# Shaping an antibody Fv against a ubiquinone-binding protein

The target is a ubiquinone-binding protein from Alphaproteobacteria, possibly a single domain of it. The antibody's site takes in the end of the C-terminal helix, a helix near the N-terminus and the neighbouring loops.

Target sequence: MTVRQFSEVKELPYPAAALFEIISDVDNYAEFLPWCVASRVQERPDSNTMIADLKIGYGGMTETFASRVFLDRSELTVDTVQESGPFKHLESKWHILDRGENYSIVNFEIAFEFRSVLLESMMGAVFEAAAHKMIAAFEERAAALL

Starting Fv: VH: EVQLQQSGPVLVKPGASVKISCKASGYTFTKYAMHWVRQSNGKSLEWIGRILVIVDQPSYKHNFKDKASLTVDKSSSTAYMELHSLTSEDSAVYYCARATLDYWGQGTTLTVSS VL: QAVVTQESALTTSPGETVTLTCRSSTGAVTTKHHANWVQEKPDHLFTGLIAGTSKRVPGVPARFSGSLIGDKAALTITGAQTEDEAIYFCALRYGPSTVFGGGTKLTVL

Structure prediction before any mutation:
Amino acid sequence: MTVRQFSEVKELPYPAAALFEIISDVDNYAEFLPWCVASRVQERPDSNTMIADLKIGYGGMTETFASRVFLDRSELTVDTVQESGPFKHLESKWHILDRGENYSIVNFEIAFEFRSVLLESMMGAVFEAAAHKMIAAFEERAAALL
Amino acid sequence: EVQLQQSGPVLVKPGASVKISCKASGYTFTKYAMHWVRQSNGKSLEWIGRILVIVDQPSYKHNFKDKASLTVDKSSSTAYMELHSLTSEDSAVYYCARATLDYWGQGTTLTVSS
Amino acid sequence: QAVVTQESALTTSPGETVTLTCRSSTGAVTTKHHANWVQEKPDHLFTGLIAGTSKRVPGVPARFSGSLIGDKAALTITGAQTEDEAIYFCALRYGPSTVFGGGTKLTVL
Repeated sequence: MTVRQFSEVKELPYPAAALFEIISDVDNYAEFLPWCVASRVQERPDSNTMIADLKIGYGGMTETFASRVFLDRSELTVDTVQESGPFKHLESKWHILDRGENYSIVNFEIAFEFRSVLLESMMGAVFEAAAHKMIAAFEERAAALL
Repeated sequence: EVQLQQSGPVLVKPGASVKISCKASGYTFTKYAMHWVRQSNGKSLEWIGRILVIVDQPSYKHNFKDKASLTVDKSSSTAYMELHSLTSEDSAVYYCARATLDYWGQGTTLTVSS
Repeated sequence: QAVVTQESALTTSPGETVTLTCRSSTGAVTTKHHANWVQEKPDHLFTGLIAGTSKRVPGVPARFSGSLIGDKAALTITGAQTEDEAIYFCALRYGPSTVFGGGTKLTVL
């Protein structure tokens, strides 16, 4: 089974609190993530946890999975694991470092392994390409909202 | 329909402070930053700063950081700009504009006269 | 410090295509500058036309388009109409700051 991993670090000209709010706004992911067809927060077990359904599109097909999202406002982290879906394992981590007024360093990490070889052959390269575009997509979103 | 309604014109003496309001409707107020811009003598536009509404966090053009103070009242969907230590050079029309400068208020004329 | 430069005035005729440009003193304009185009009509009526270089604001007529041409941001009006007579400002982002150009007065005769 192939485990795929990716990480990226980038300085962005936005306040850390603003980036945290944008990254944590899972209900609106479909507005700007090109591979995300639909997104909706289904449950909020507490103020720092969400369960969200995401529909991903590729090649004319769609797949839905559920994510459990953990927010830490004091540390400025957004951590995600799969609640249900096509992955054997899925973890992602956002960490935002305050670099002073109007600048932040954004760290994004993701590791995933599909449930089966068939799913890996169908989705692996496309999902990895989407992972490589995550910071850029959120940077574009920040430019649209800020 | 997105609308930004600003407070009316203001006439003040040098040294005064004023507070200009911008009431937003037709969208989720906390989703977008609010920008502030001025136009002097009907000519160039000058960006003053912006406030990220959801976190109540302003940022300013360098030369305005001691001149302007940006705040919001989320419960009334209203953004405010307070201008301090006014001089005749501050006479202008002041605008609020939603990020990314897509919807604008009607403008507030500020006249600073001795 | 950055200076954003636009043509001071342009004249066109109804039905013609006209392009307004927006230059940065710091070098080539790229998508990182997130160029905005705003129209000013009489009595201080400001409306946004283009955001993020090329995204038309909802409700803006399709004859308005934004792009990068060479080292500049550009606003193109394809098939200008008499009601397009106005002043057009561009704005460029430099990190957390925004800088406006001086505005282009478009006359449609």

All structures and binding changes here are computational predictions, not experimental observations. Antibody residues are marked VH or VL and numbered sequentially along each chain. Each round mutates the parent, the best design so far.

## 1. VH I54->V

VH I54, in CDR-H2, rests against target E21. What happens when I54->V trims away one carbon? The prediction is essentially unchanged. Valine still reaches E21, so the extra carbon appears dispensable.

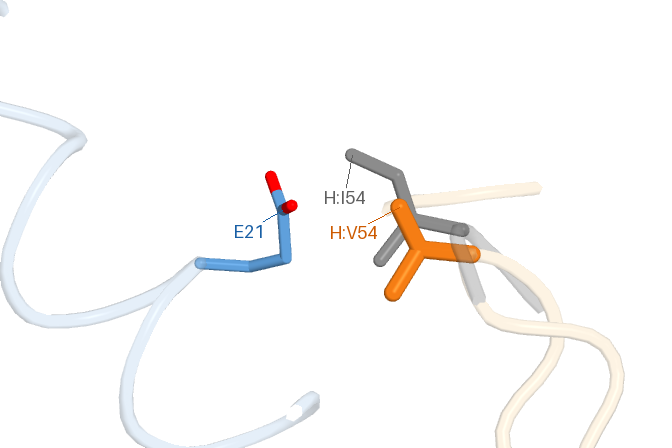
VH I54->V beside target E21, with the old side chain gray, the new one orange and target residues blue. Here and below, any dashes link polar atoms that lie close in one sampled model; the text goes by what most predictions agree on, which may be fewer bonds.

## 2. VH Q57->I

In the same loop, VH Q57 lies against target P15. Does making it hydrophobic with Q57->I matter? The variant scores level with the parent. Isoleucine keeps the proline contact, which apparently accepts polar and nonpolar partners alike.

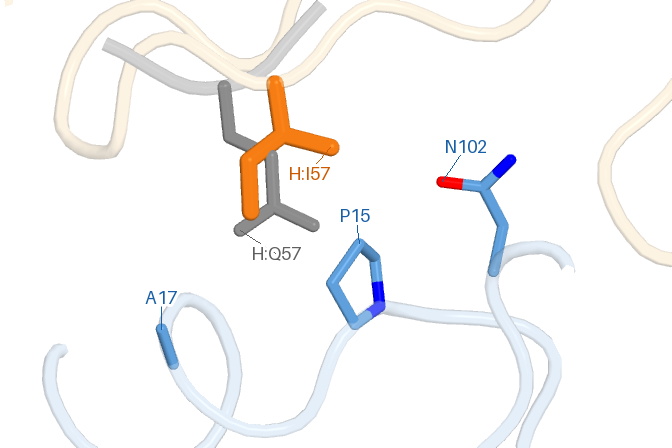
VH Q57->I with target P15, A17 and N102.

## 3. VH Y32->P

VH Y32, in CDR-H1, leans on target L145. How does Y32->P, with its constrained backbone, fare? It comes out about even. Proline only grazes L145, and VH H35 loses its hydrogen bond to the target L146 backbone. VH K31 leaves L145 and shifts its salt bridge from target E31 to D25, perhaps offsetting some of the loss.

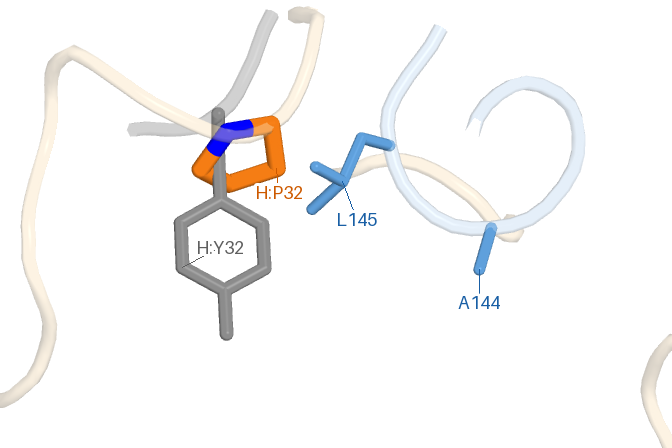
VH Y32->P with target A144 and L145.

## 4. VH V55->T

VH V55, in CDR-H2, touches A17 on a target helix. What does V55->T do by swapping a methyl for a hydroxyl? Predicted binding holds steady. Threonine keeps the A17 contact, probably because its branched shape resembles valine's.

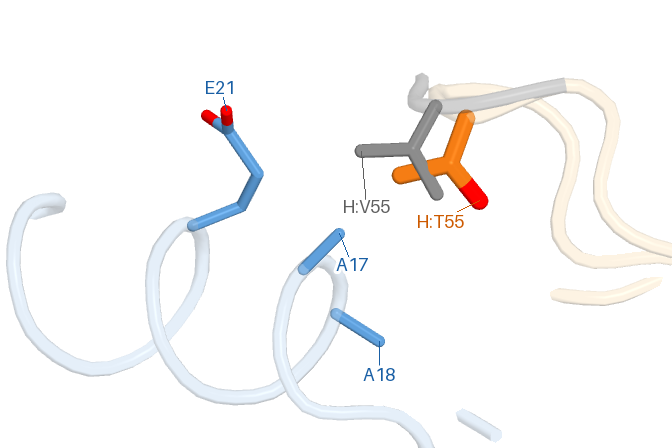
VH V55->T with target A17, A18 and E21.

## 5. VH Y32->I

What if Y32->I replaces the VH tyrosine against target L145 with an aliphatic side chain? The score hardly moves. Isoleucine merely brushes L145, suggesting, as proline does, that close packing here is optional.

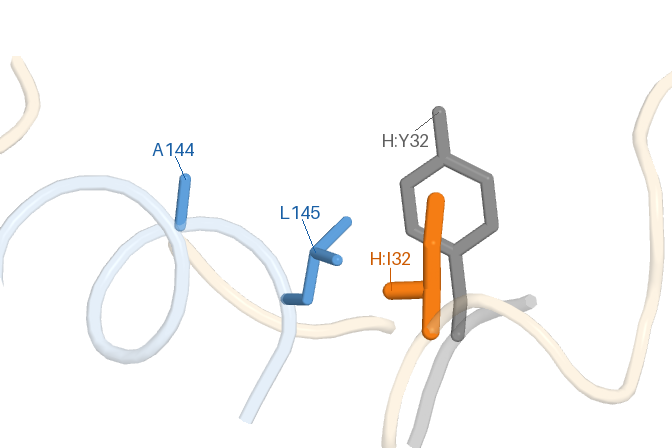
VH Y32->I with target A144 and L145.

## 6. VL P96->K

VL P96, in CDR-L3, sits against target N102 and Y103. How does the flexible, charged side chain of P96->K compare? It is predicted to weaken binding. Lysine keeps N102 but loses Y103, and VH A99 parts from target L146. Proline's compact ring may fit this surface better or help hold the loop's shape.

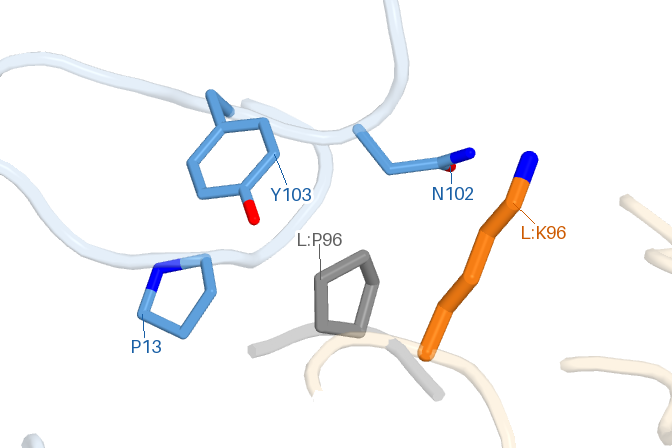
VL P96->K with target P13, N102 and Y103.

## 7. VH A99->Y

VH A99, in CDR-H3, meets the target's terminal L146. What follows when A99->Y puts a large ring there? The variant comes out far behind in the prediction.

Tyrosine still touches L146, but VH H35 loses its hydrogen bond to that residue. VL R93 leaves target A143 and bonds to the L146 backbone instead. The added bulk probably forces a rearrangement around the helix end.

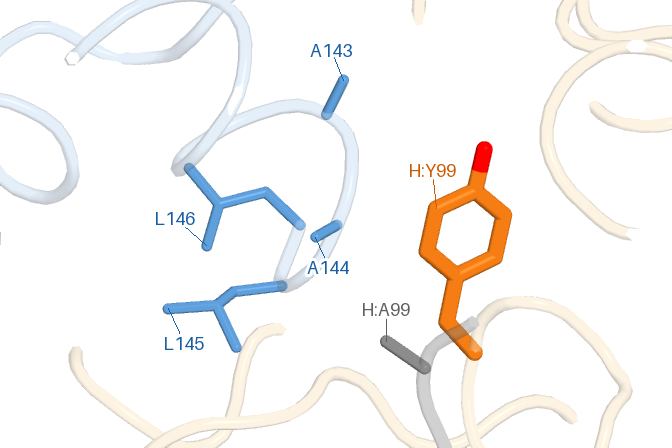
VH A99->Y with target A143, A144, L145 and L146.

## 8. VH A99->F

And A99->F, which replaces the same VH alanine against target L146 with a ring lacking the hydroxyl? It is far inferior by the score. The complex cannot be placed reliably, so there are no new contacts to interpret. The result suggests that tyrosine's trouble lies in its bulk more than its hydroxyl.

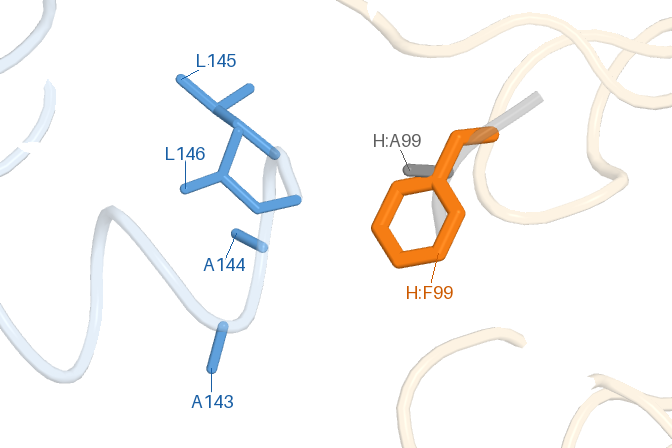
VH A99->F with target A143, A144, L145 and L146.

## 9. VH R50->M

VH R50, in CDR-H2, lies along target Y14. What does R50->M do by keeping a long chain but removing the charge? It underperforms in silico. Methionine loses Y14 and only skims target L146, while VL R93 lets go of target A143. Arginine's reach and polar tip may both matter here.

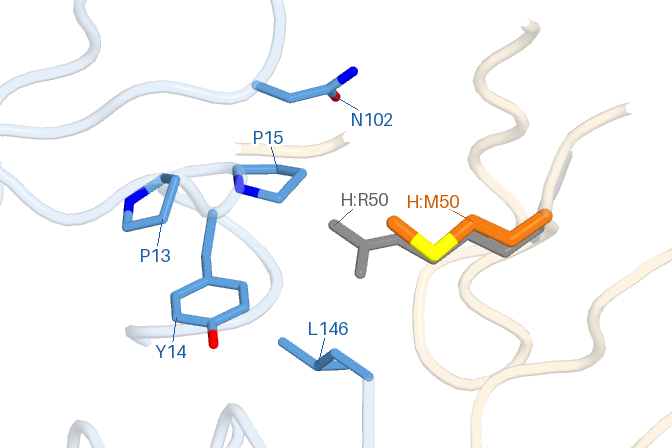
VH R50->M with target P13, Y14, P15, N102 and L146.

## 10. VH V55->L

Does V55->L, lengthening the VH side chain that touches target A17, make a difference? The prediction is about the same as the parent's. Leucine reaches target A18 as well as A17, so a wider contact alone seems insufficient.

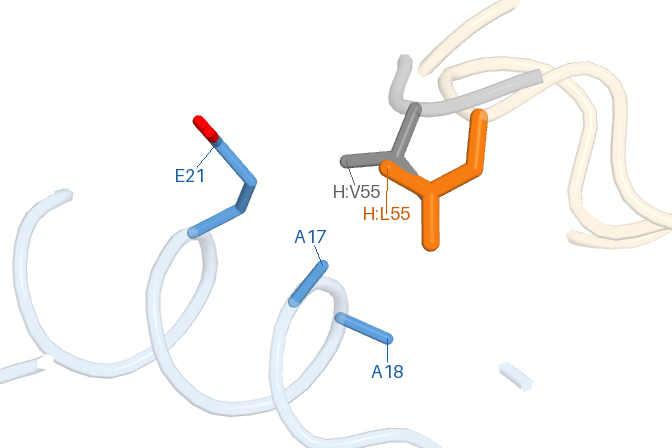
VH V55->L with target A17, A18 and E21.

## 11. VH Q57->W

How does Q57->W fare, placing an indole where the VH glutamine meets target P15? It is on a par with the parent by the score. Tryptophan retains P15 and adds a hydrogen bond to target N102. The position seems to have room for bulk without rewarding it.

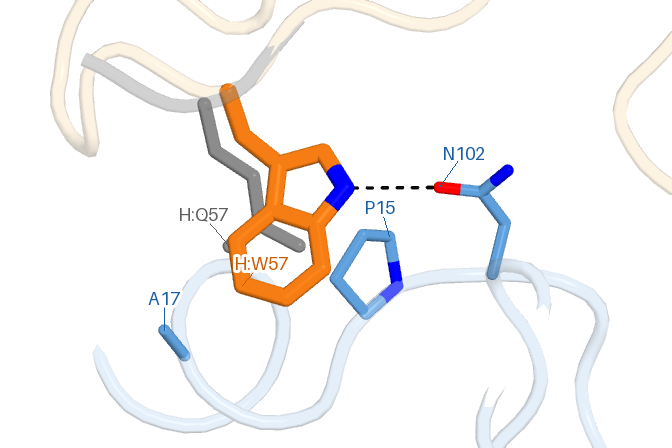
VH Q57->W with target P15, A17 and N102.

## 12. VH L52->H

VH L52, in CDR-H2, makes a hydrophobic contact with target L146. What comes of the polar ring in L52->H? Little changes in silico. Histidine touches both L146 and target P15, while VH H35 loses its bond to L146 and VL R93 its hold on target A143. The added packing may balance those losses.

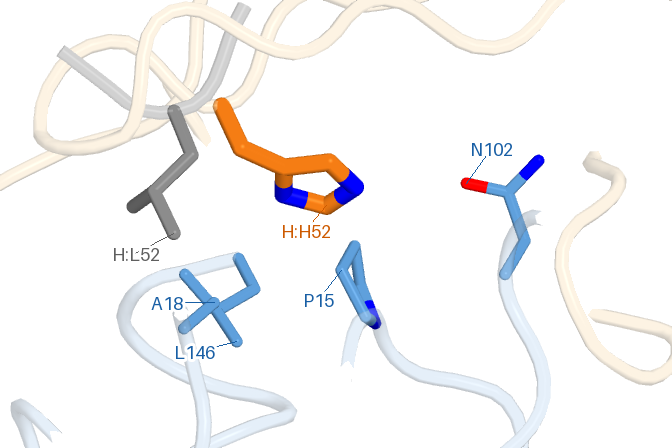
VH L52->H with target P15, A18, N102 and L146.

## 13. VH A33->F

VH A33, in CDR-H1, touches target L146 and forms a backbone-to-backbone hydrogen bond with target L145. What does enlarging it with A33->F do? It is predicted to diminish binding sharply. No dependable arrangement of the complex emerges, but a plausible explanation is that the ring keeps the backbones from approaching closely.

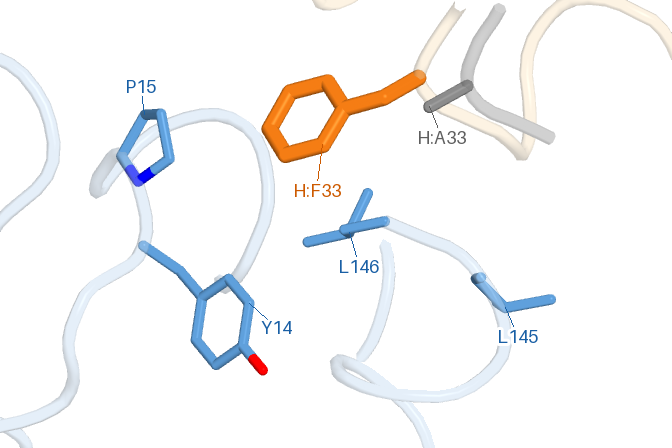
VH A33->F with target Y14, P15, L145 and L146.

## 14. VH A99->L

What about A99->L, a nonaromatic replacement for the VH alanine beside target L146? It comes out behind in the prediction, though by less than the aromatic variants.

Leucine contacts target A144, L145 and L146, and new hydrogen bonds join VH R50 to target N102 and VH Q57 to the target E101 backbone. However, the VH H35 bond disappears, as does the packing of VL R93 on target A143 and VL P96 on target Y103. All three replacements fit the idea of a space best suited to a small residue.

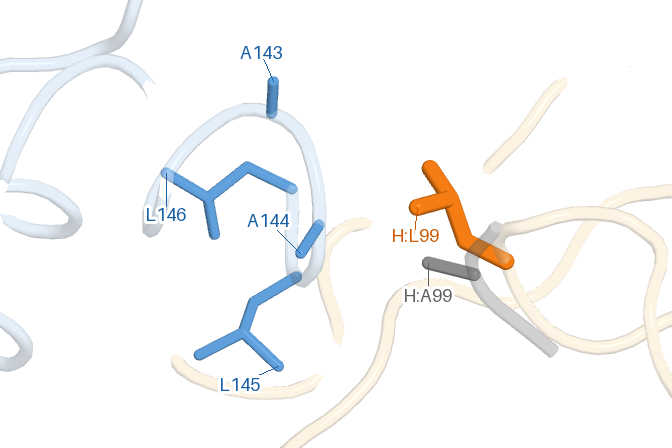
VH A99->L with target A143, A144, L145 and L146.

## 15. VH V55->I

VH V55 touches target A17. What happens when V55->I adds a carbon while keeping the branch next to the backbone? The mutation is predicted to strengthen binding, and this variant becomes the parent.

Isoleucine spans target P15, A17 and A18, although VH H35 and A99 lose their contacts with target L146. Threonine has the branching and leucine the size, yet neither reaches P15, so the gain probably needs both features.

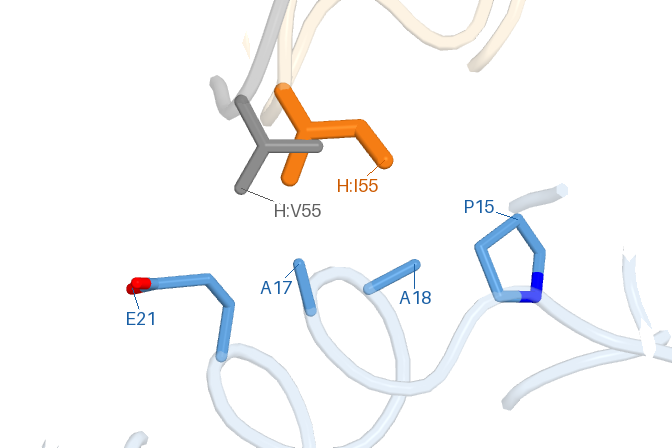
VH V55->I with target P15, A17, A18 and E21.

## 16. VL R93->Q

In the new parent, VL R93 of CDR-L3 hydrogen-bonds to target Y14 and the target A143 backbone, and also rests against A143. How does the shorter, neutral R93->Q compare? It is inferior by the score.

Glutamine keeps the Y14 bond but loses A143, so reach may matter. That is unlikely to be the whole explanation, since round 12 loses the same A143 contacts at no net cost. The missing charge may also contribute.

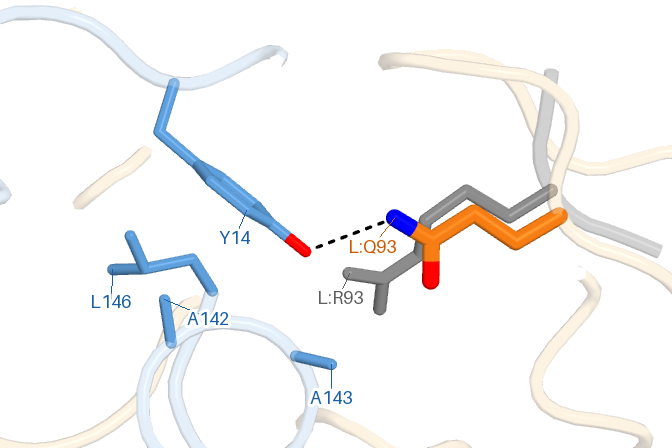
VL R93->Q with target Y14, A142, A143 and L146.

## 17. VL G95->N

VL G95, in CDR-L3, makes only glancing contact with target P13 and Y103. What does G95->N do by giving it an amide side chain? It is predicted to boost binding and is carried forward.

Asparagine settles against P13 and hydrogen-bonds to Y103 and to the backbones of target P13 and N102. VH R50 also gains a bond to N102. An amide both donates and accepts hydrogen bonds, which likely suits these exposed loop edges.

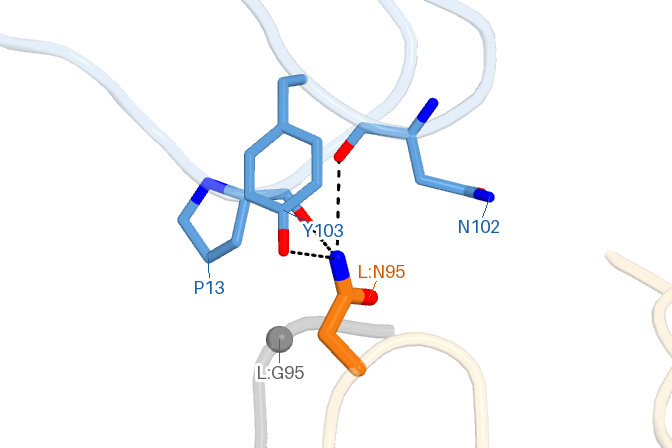
VL G95->N with target P13, N102 and Y103.

## The resulting design and what the target favors

The best design combines VH V55->I with VL G95->N and outperforms the starting Fv by a wide margin in silico, with a confidently predicted interface.

Final Fv: VH: EVQLQQSGPVLVKPGASVKISCKASGYTFTKYAMHWVRQSNGKSLEWIGRILVIIDQPSYKHNFKDKASLTVDKSSSTAYMELHSLTSEDSAVYYCARATLDYWGQGTTLTVSS VL: QAVVTQESALTTSPGETVTLTCRSSTGAVTTKHHANWVQEKPDHLFTGLIAGTSKRVPGVPARFSGSLIGDKAALTITGAQTEDEAIYFCALRYNPSTVFGGGTKLTVL

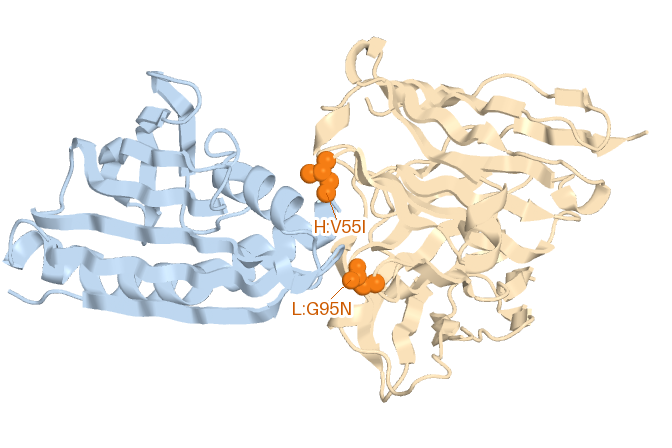
The final complex, with the target pale blue, the binder pale orange and the side chains that differ from the start as orange spheres.

The predictions favor a close fit around the target's C-terminus. Alanine at VH 33 allows backbone pairing with target L145 and contact with L146. Alanine is also preferred at VH 99, even though its own contact has lapsed. Arginine is favored over the neutral replacements tried at VL 93, which reaches the target A143 backbone, and at VH 50, which ends up bonded to target N102.

The predicted gains lie beside that anchor. VH 55 favors hydrophobic, beta-branched isoleucine across target P15, A17 and A18. VL 95 favors a short amide among target P13, N102 and Y103, with proline retained at VL 96.

VH 32, 52, 54 and 57 tolerate the mutations tried without benefiting. What the predictions disfavor is lysine at VL 96, giving up either arginine and, above all, aromatic bulk at VH 33 or 99.